Designing a minibinder for a bacterial DUF2164 domain-containing protein

Target sequence: MIMKLEKDTERYLLDSIKRFFGEEMEMPVGDLKAMQILDFFVGEMGPSIYNQAIVDAQAYFTEKVSDLAGVHNQAEFDYWKKR

Starting binder sequence: SVEDDEGLPDEEVIERSYRDLIAMWDDLAELSKPFSRLSPETQQRRRDEYAGAMEEQIRRGRTDPEHRRRVKETFQEIRRYGAKVIPLFRALAS

Modelled complex:
């Protein structure tokens, strides 16, 4: 597991899951089912989200350096396109 | 650390920041399963491209004081970000 939830966060997410299933899916669930659903999502989706966050961090490094090069992409043949 | 930069010439801050940014790239590469699955040649090429991009901006700053200031500020910004997120990624991976 790549995430450890604080108690307040866990409580919020459990309530959010119950609300979503009851209101959006018309499939009311109680506390036990909501906990099972949360555990499944954290275990199954958490690692993928974590890996993407690291990919995005590397991209941040390269994007900030690219910003220093300027946004002056040398736009060729651009004169008539702005009219 | 970032506080150690106060009073230093821009060029020295930039050099120290550059070395930290290379080390942080290496830390992220080690933590990244998607990146670690790339061939060693591709991993090295990506690192060389990143290092080369920074070196080009440093070179431009040698004759352009305004650009040099922007390079310093940007490298410091990236360094602050990396110093916050890399320990977090390590803690979550353990």
């Amino acid at each position: 597991m790549i995430m450890k939830l604080e108690k307040d966060t866990e409580r919020y997410l459990l309530d959010s899951i119950k609300r979503f299933f009851g209101e959006e899916m018309e499939m009311p669930v109680g506390d036990l089912k909501a906990m099972q659903i949360l555990d499944f999502f954290v275990g199954e989706m958490g690692p993928s989200i974590y890996n993407q966050a690291i990919v995005d961090a590397q991209a941040y490094f390269t994007e900030k350096v690219s910003d220093l090069a300027g946004v002056h992409n040398q736009a060729e043949f651009d004169y008539w396109k702005k009219r | 650390s970032v506080e150690d930069d106060e009073g230093l010439p821009d060029e020295e801050v930039i050099e120290r920041s550059y070395r930290d940014l290379i080390a942080m790239w290496d830390d992220l590469a080690e933590l990244s399963k998607p990146f670690s699955r790339l061939s060693p040649e591709t991993q090295q090429r990506r690192r060389d491209e990143y290092a080369g991009a920074m070196e080009e901006q440093i070179r431009r700053g040698r004759t352009d004081p305004e650009h040099r200031r922007r390079v310093k500020e940007t490298f410091q910004e990236i360094r602050r970000y990396g110093a916050k997120v890399i320990p977090l990624f390590r803690a979550l991976a353990s």

All structures and effects described here come from computation, and none has been measured in an experiment.

1. What does the binder substitution W25N do? Result: Predicted affinity falls, and the parent sequence is kept. The tryptophan, in the binder's first helix, lies against target Q58 and T62, whereas asparagine only grazes Q58 and F61. Binder F35 and Y50 also lose their packing on Q58 and F61, respectively. A small polar side chain probably cannot cover the surface that the broad ring does.

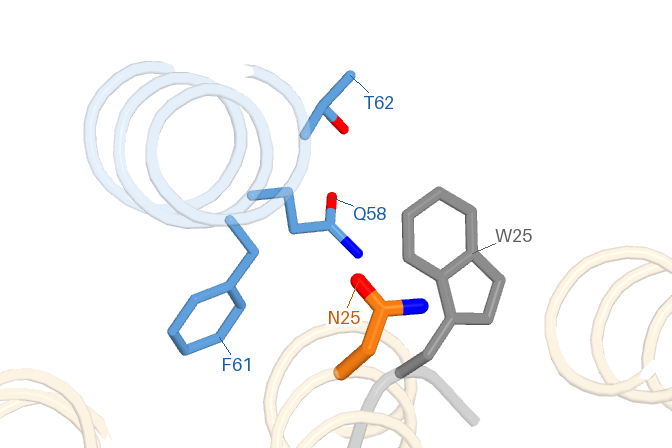
W25N beside target Q58, F61 and T62, with the old side chain in gray, the new one in orange and target residues in blue. Here and below, any dashes link polar atoms that lie close in one sampled model; the discussion ignores those that don't recur across predictions.

2. How does a design with K33M+Y81I+F89K fare? Result: It is predicted to be very harmful, yields no reliable pose and is dropped. In the parent's fourth helix, Y81 rests on target A57, Y60 and F61, and F89 on target Y50, A53, I54 and A57. Removing both rings and putting a charge on this hydrophobic surface is a plausible cause, though no substitution is isolated.

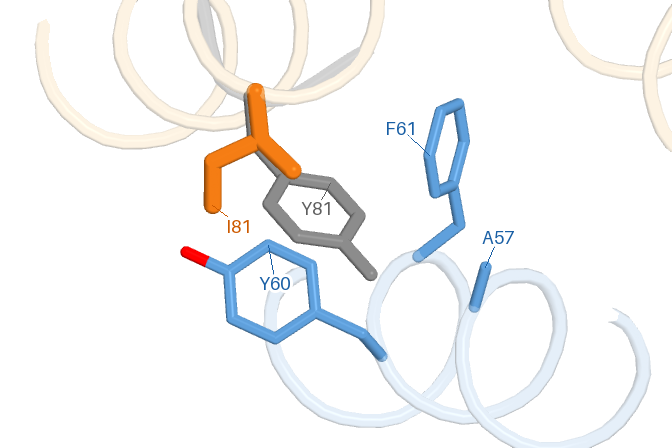
Y81I, overlaid on the parent's pose, with target A57, Y60 and F61.

3. What follows from H67D+E77P+L92F, all in the fourth helix? Result: Predicted affinity decreases sharply, no dependable pose emerges, and the parent stays. Binder H67 and L92 ordinarily touch target L68 and Y50, while E77 forms a hydrogen bond with Y60 and a salt bridge with K64. Proline cannot supply those polar interactions and may distort the helix, but any of the substitutions could contribute.

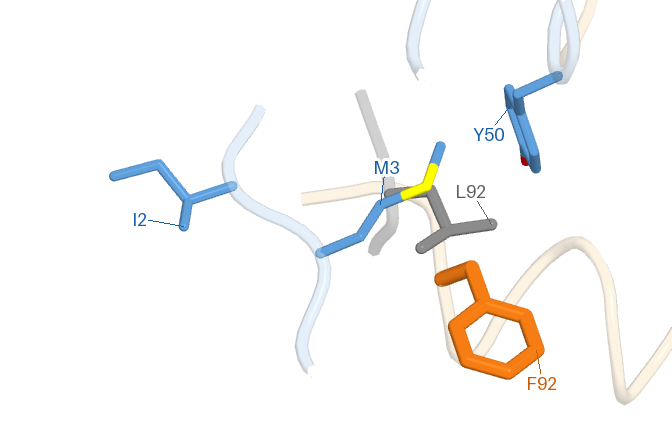
L92F with target I2, M3 and Y50.

4. What is the effect of A29T+A93I? Result: The pair is predicted to boost binding, and this design becomes the parent sequence. Both alanines hardly reach the target. T29 now forms a hydrogen bond with target Q58, and I93, near the binder's C-terminus, packs against target M1 and Y50. A hydroxyl suits the amide and a larger hydrocarbon suits the nonpolar patch, so either or both may help.

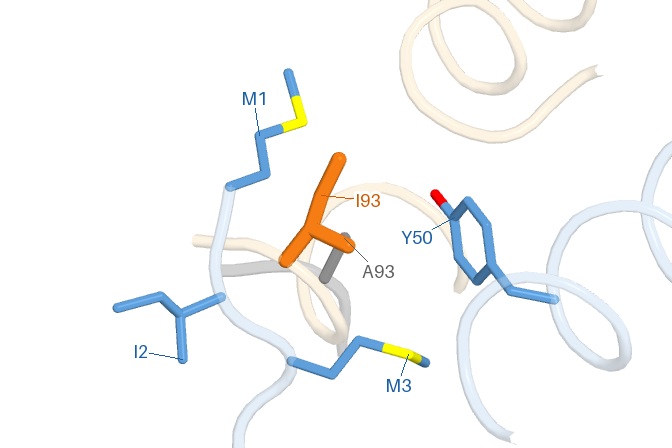
A93I with target M1, I2, M3 and Y50, the earlier binder overlaid on this design's pose.

5. How does I78M, in the fourth helix, compare? Result: It is predicted to be harmless but no improvement, so it is not adopted. Methionine keeps isoleucine's contacts with target F61 and K64 and extends to V65. Meanwhile, binder E77 loses its hydrogen bond to target Y60, which may offset the extra reach.

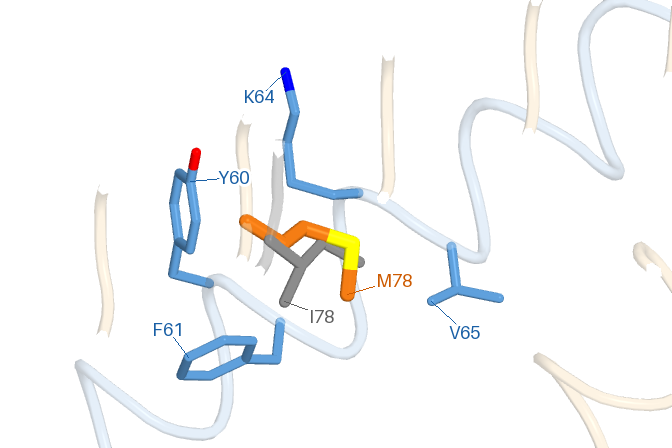
I78M with target Y60, F61, K64 and V65.

6. What happens with T29N+S36N? Result: Predicted affinity is about the same, and the parent is retained. N29 forms a hydrogen bond with target Q58 just as threonine does, suggesting that either small polar residue can serve. Binder position 36 only brushes target N51 before and after.

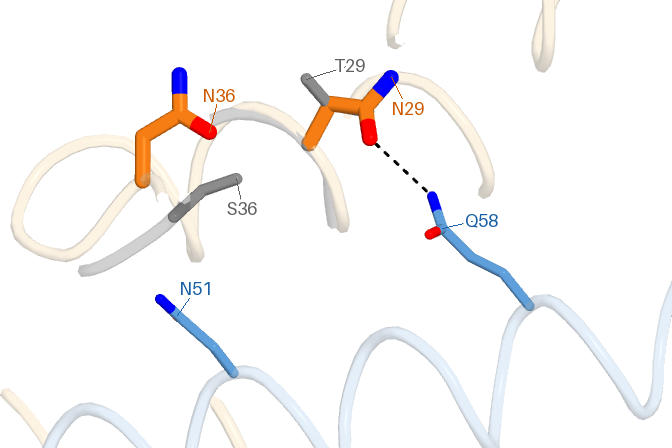
T29N and S36N with target N51 and Q58.

7. Does F35M, in the second helix, change anything? Result: Predicted binding holds steady, and the parent stays. Phenylalanine touches target P47 and Y50, while methionine keeps only P47. The ring's contact with the tyrosine appears dispensable.

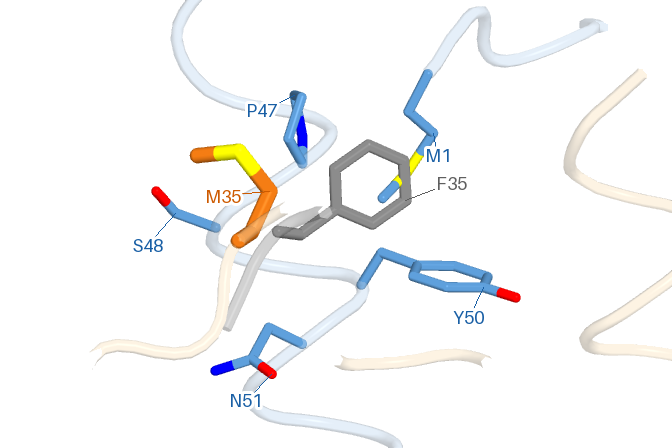
F35M with target M1, P47, S48, Y50 and N51.

8. What about L88E, in the fourth helix? Result: Predicted affinity increases, and E88 is carried forward. Neither leucine nor glutamate makes lasting contact with the target, so the contacts do not explain the gain. Glutamate may simply suit a position exposed to water, but that is conjecture.

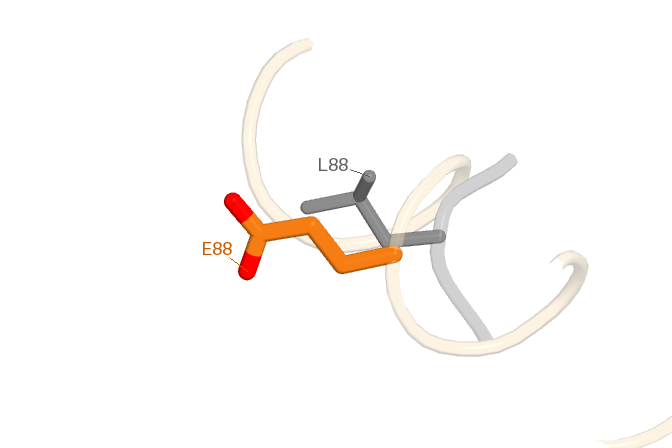
L88E, with no target residue near enough to be drawn.

9. How does W25T perform? Result: It is predicted to diminish binding and is discarded. Threonine preserves a backbone hydrogen bond to target Q58 and contact with F61, but gives up tryptophan's packing on Q58 and T62. The binder's third helix also loses contacts with target F61, V65 and A69. As with asparagine, the likely problem is too little bulk.

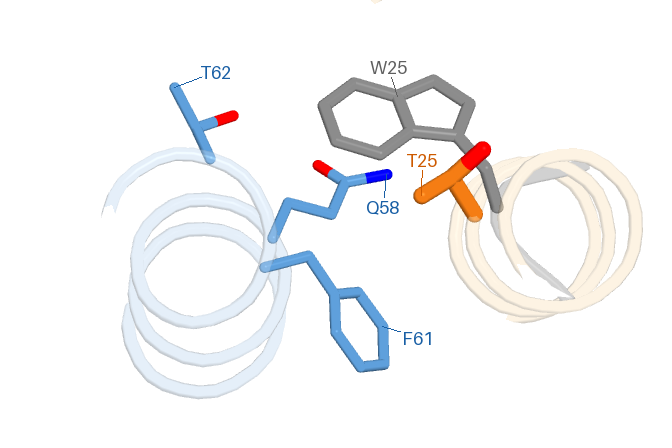
W25T with target Q58, F61 and T62.

10. What does F35M+S36Q+I78M do? Result: Predicted affinity barely moves, so the parent is unchanged. Binder position 35 lets go of target Y50, and Q36 skims N51 as serine does. M78 adds target V65, while the hydrogen bond from binder E77 to Y60 disappears. These shifts seem to be minor or to cancel.

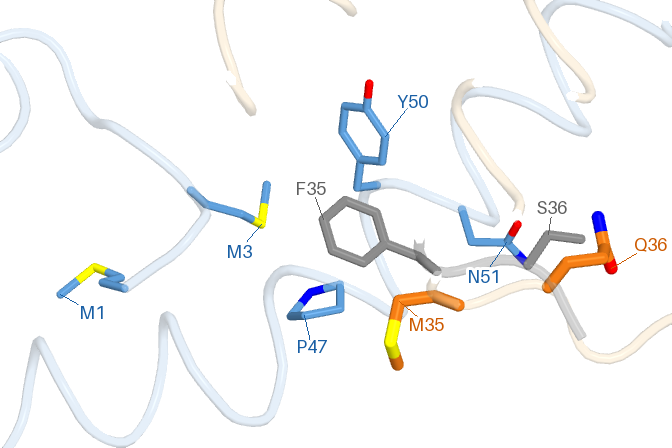
F35M and S36Q with target M1, M3, P47, Y50 and N51.

11. How does I78M alone behave in the parent containing E88? Result: Again it is predicted to be harmless, without earning a place. The same exchange recurs, with methionine reaching target V65 and binder E77 losing its bond to Y60. Either hydrophobic side chain seems adequate against target F61 and K64.

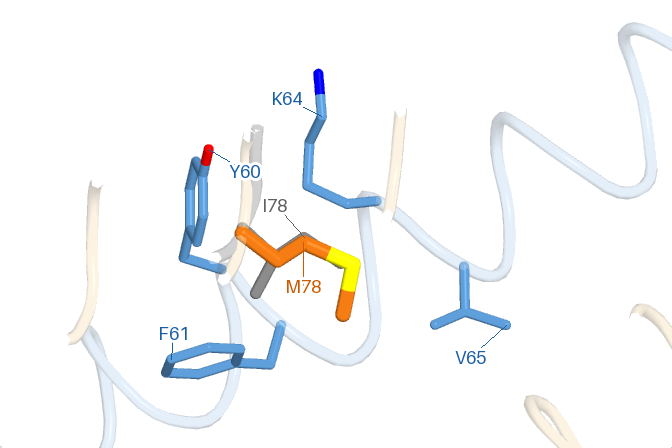
I78M with target Y60, F61, K64 and V65.

12. What comes of F35M+I78M? Result: Predicted binding is essentially unchanged, and the parent is kept. M35 holds target P47 but not Y50, and M78 gains V65. Binder L21 replaces M24 against target F61, and E77 again loses its hydrogen bond. Substitutions that are neutral separately remain so together.

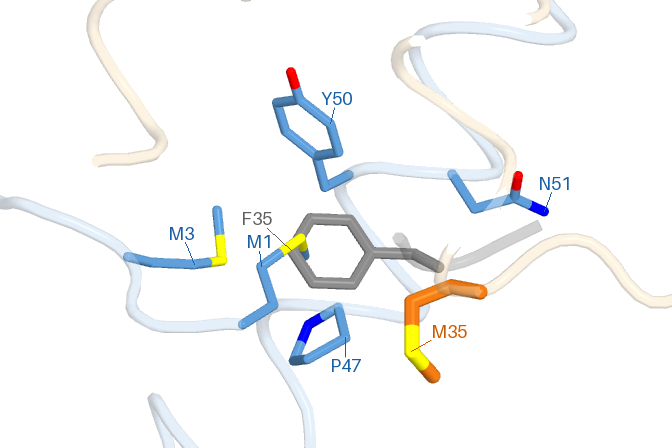
F35M with target M1, M3, P47, Y50 and N51.

13. What is the effect of K33P+F35M+S36Q, in the second helix? Result: Predicted affinity rises, making this design the parent sequence. K33 has no stable target contact, whereas P33 packs against target Y50 and N51. Binder P34 gains N51 and V55, and L31 forms a backbone hydrogen bond with target Y50. M35 and Q36 make little or no contact. Proline may steady the start of this helix, and the other substitutions appear in earlier neutral designs, but K33P is not tested alone.

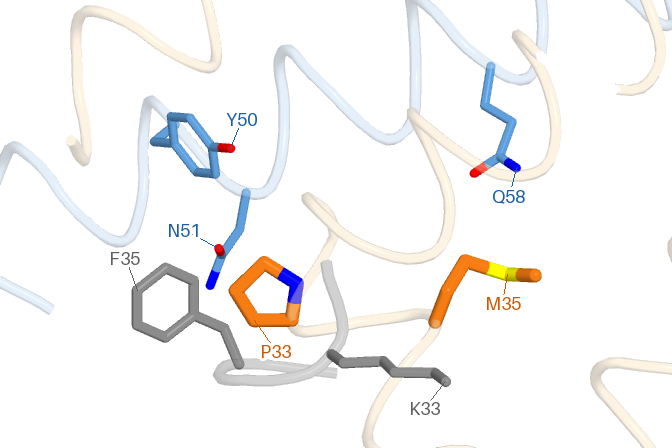
F35M and K33P with target Y50, N51 and Q58, the earlier binder overlaid on this design's pose.

14. How does F89L fare? Result: The substitution is predicted to be harmful and is not kept. Phenylalanine spans target Y50, A53, I54 and A57, but leucine reaches only Y50 and I54. Hydrophobicity alone seems insufficient, probably because it takes the larger ring to fill the space over the alanines.

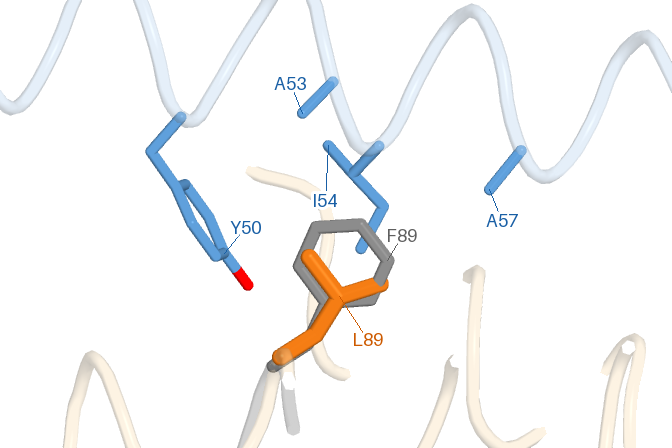
F89L with target Y50, A53, I54 and A57.

15. What happens with M35Q+F89V? Result: Predicted affinity decreases, and the parent stands. Q35 forms a hydrogen bond with target Q58, which methionine scarcely touches. Valine, like leucine, loses target A53 and A57. That resemblance points to position 89, although the effect of M35Q cannot be separated out.

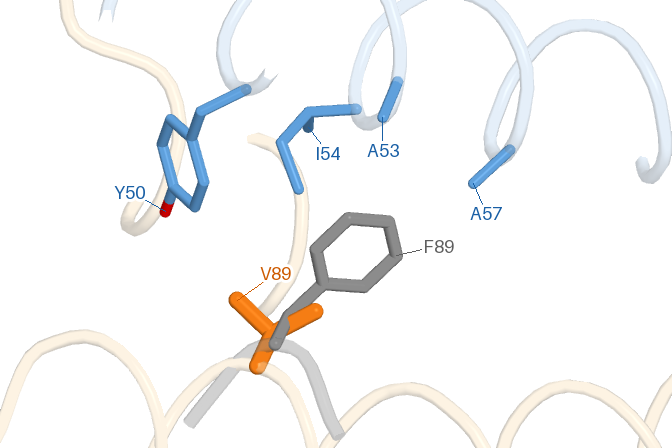
F89V with target Y50, A53, I54 and A57.

16. What does L21V+M35L do? Result: It is predicted to diminish binding and is set aside. In the first helix, V21 packs on target F61, which leucine only grazes, while position 35 stays in faint contact with Q58. Binder P33 loses its packing on target Y50, but other contacts are gained, so the contacts give no clear explanation.

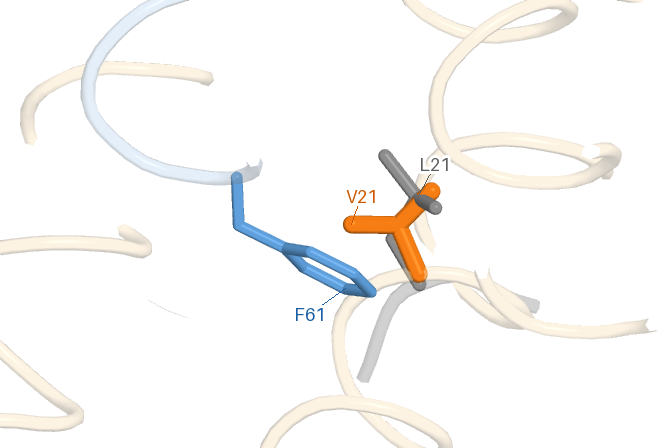
L21V with target F61.

The best design overall is design 13, which carries A29T+K33P+F35M+S36Q+L88E+A93I. It has a confidently modelled interface and is predicted to bind far better than the starting binder.

Final binder sequence: SVEDDEGLPDEEVIERSYRDLIAMWDDLTELSPPMQRLSPETQQRRRDEYAGAMEEQIRRGRTDPEHRRRVKETFQEIRRYGAKVIPEFRALIS

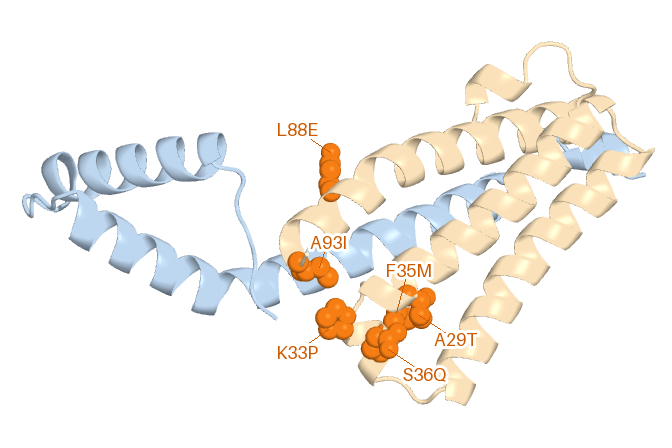
The final complex, with the target in pale blue, the binder in pale orange and side chains that differ from the start as orange spheres.

The predictions favor a binder that covers the target's largely hydrophobic helical face from Y50 to A69. The clearest preferences are for large aromatic side chains: binder W25 against target Q58 and T62, and F89 across target Y50, A53, I54 and A57. Binder L28, Y50, Y81 and isoleucine or methionine at 78 surround target F61, while V71, T74 and F75 meet L68, though most of these are not varied individually.

Around that core, the favored designs have a small hydrogen-bonding residue at binder position 29 for target Q58, isoleucine at 93 for target M1 and Y50, and proline at 33 for target Y50 and N51, each introduced alongside other substitutions. They retain E77 opposite target Y60 and K64, and prefer glutamate at 88 despite its lack of contact. Positions 35 and 36 tolerate some variation. The predictions argue against shrinking W25 or F89 and, less certainly, against a charge at 89 or a proline at 77 within the fourth helix.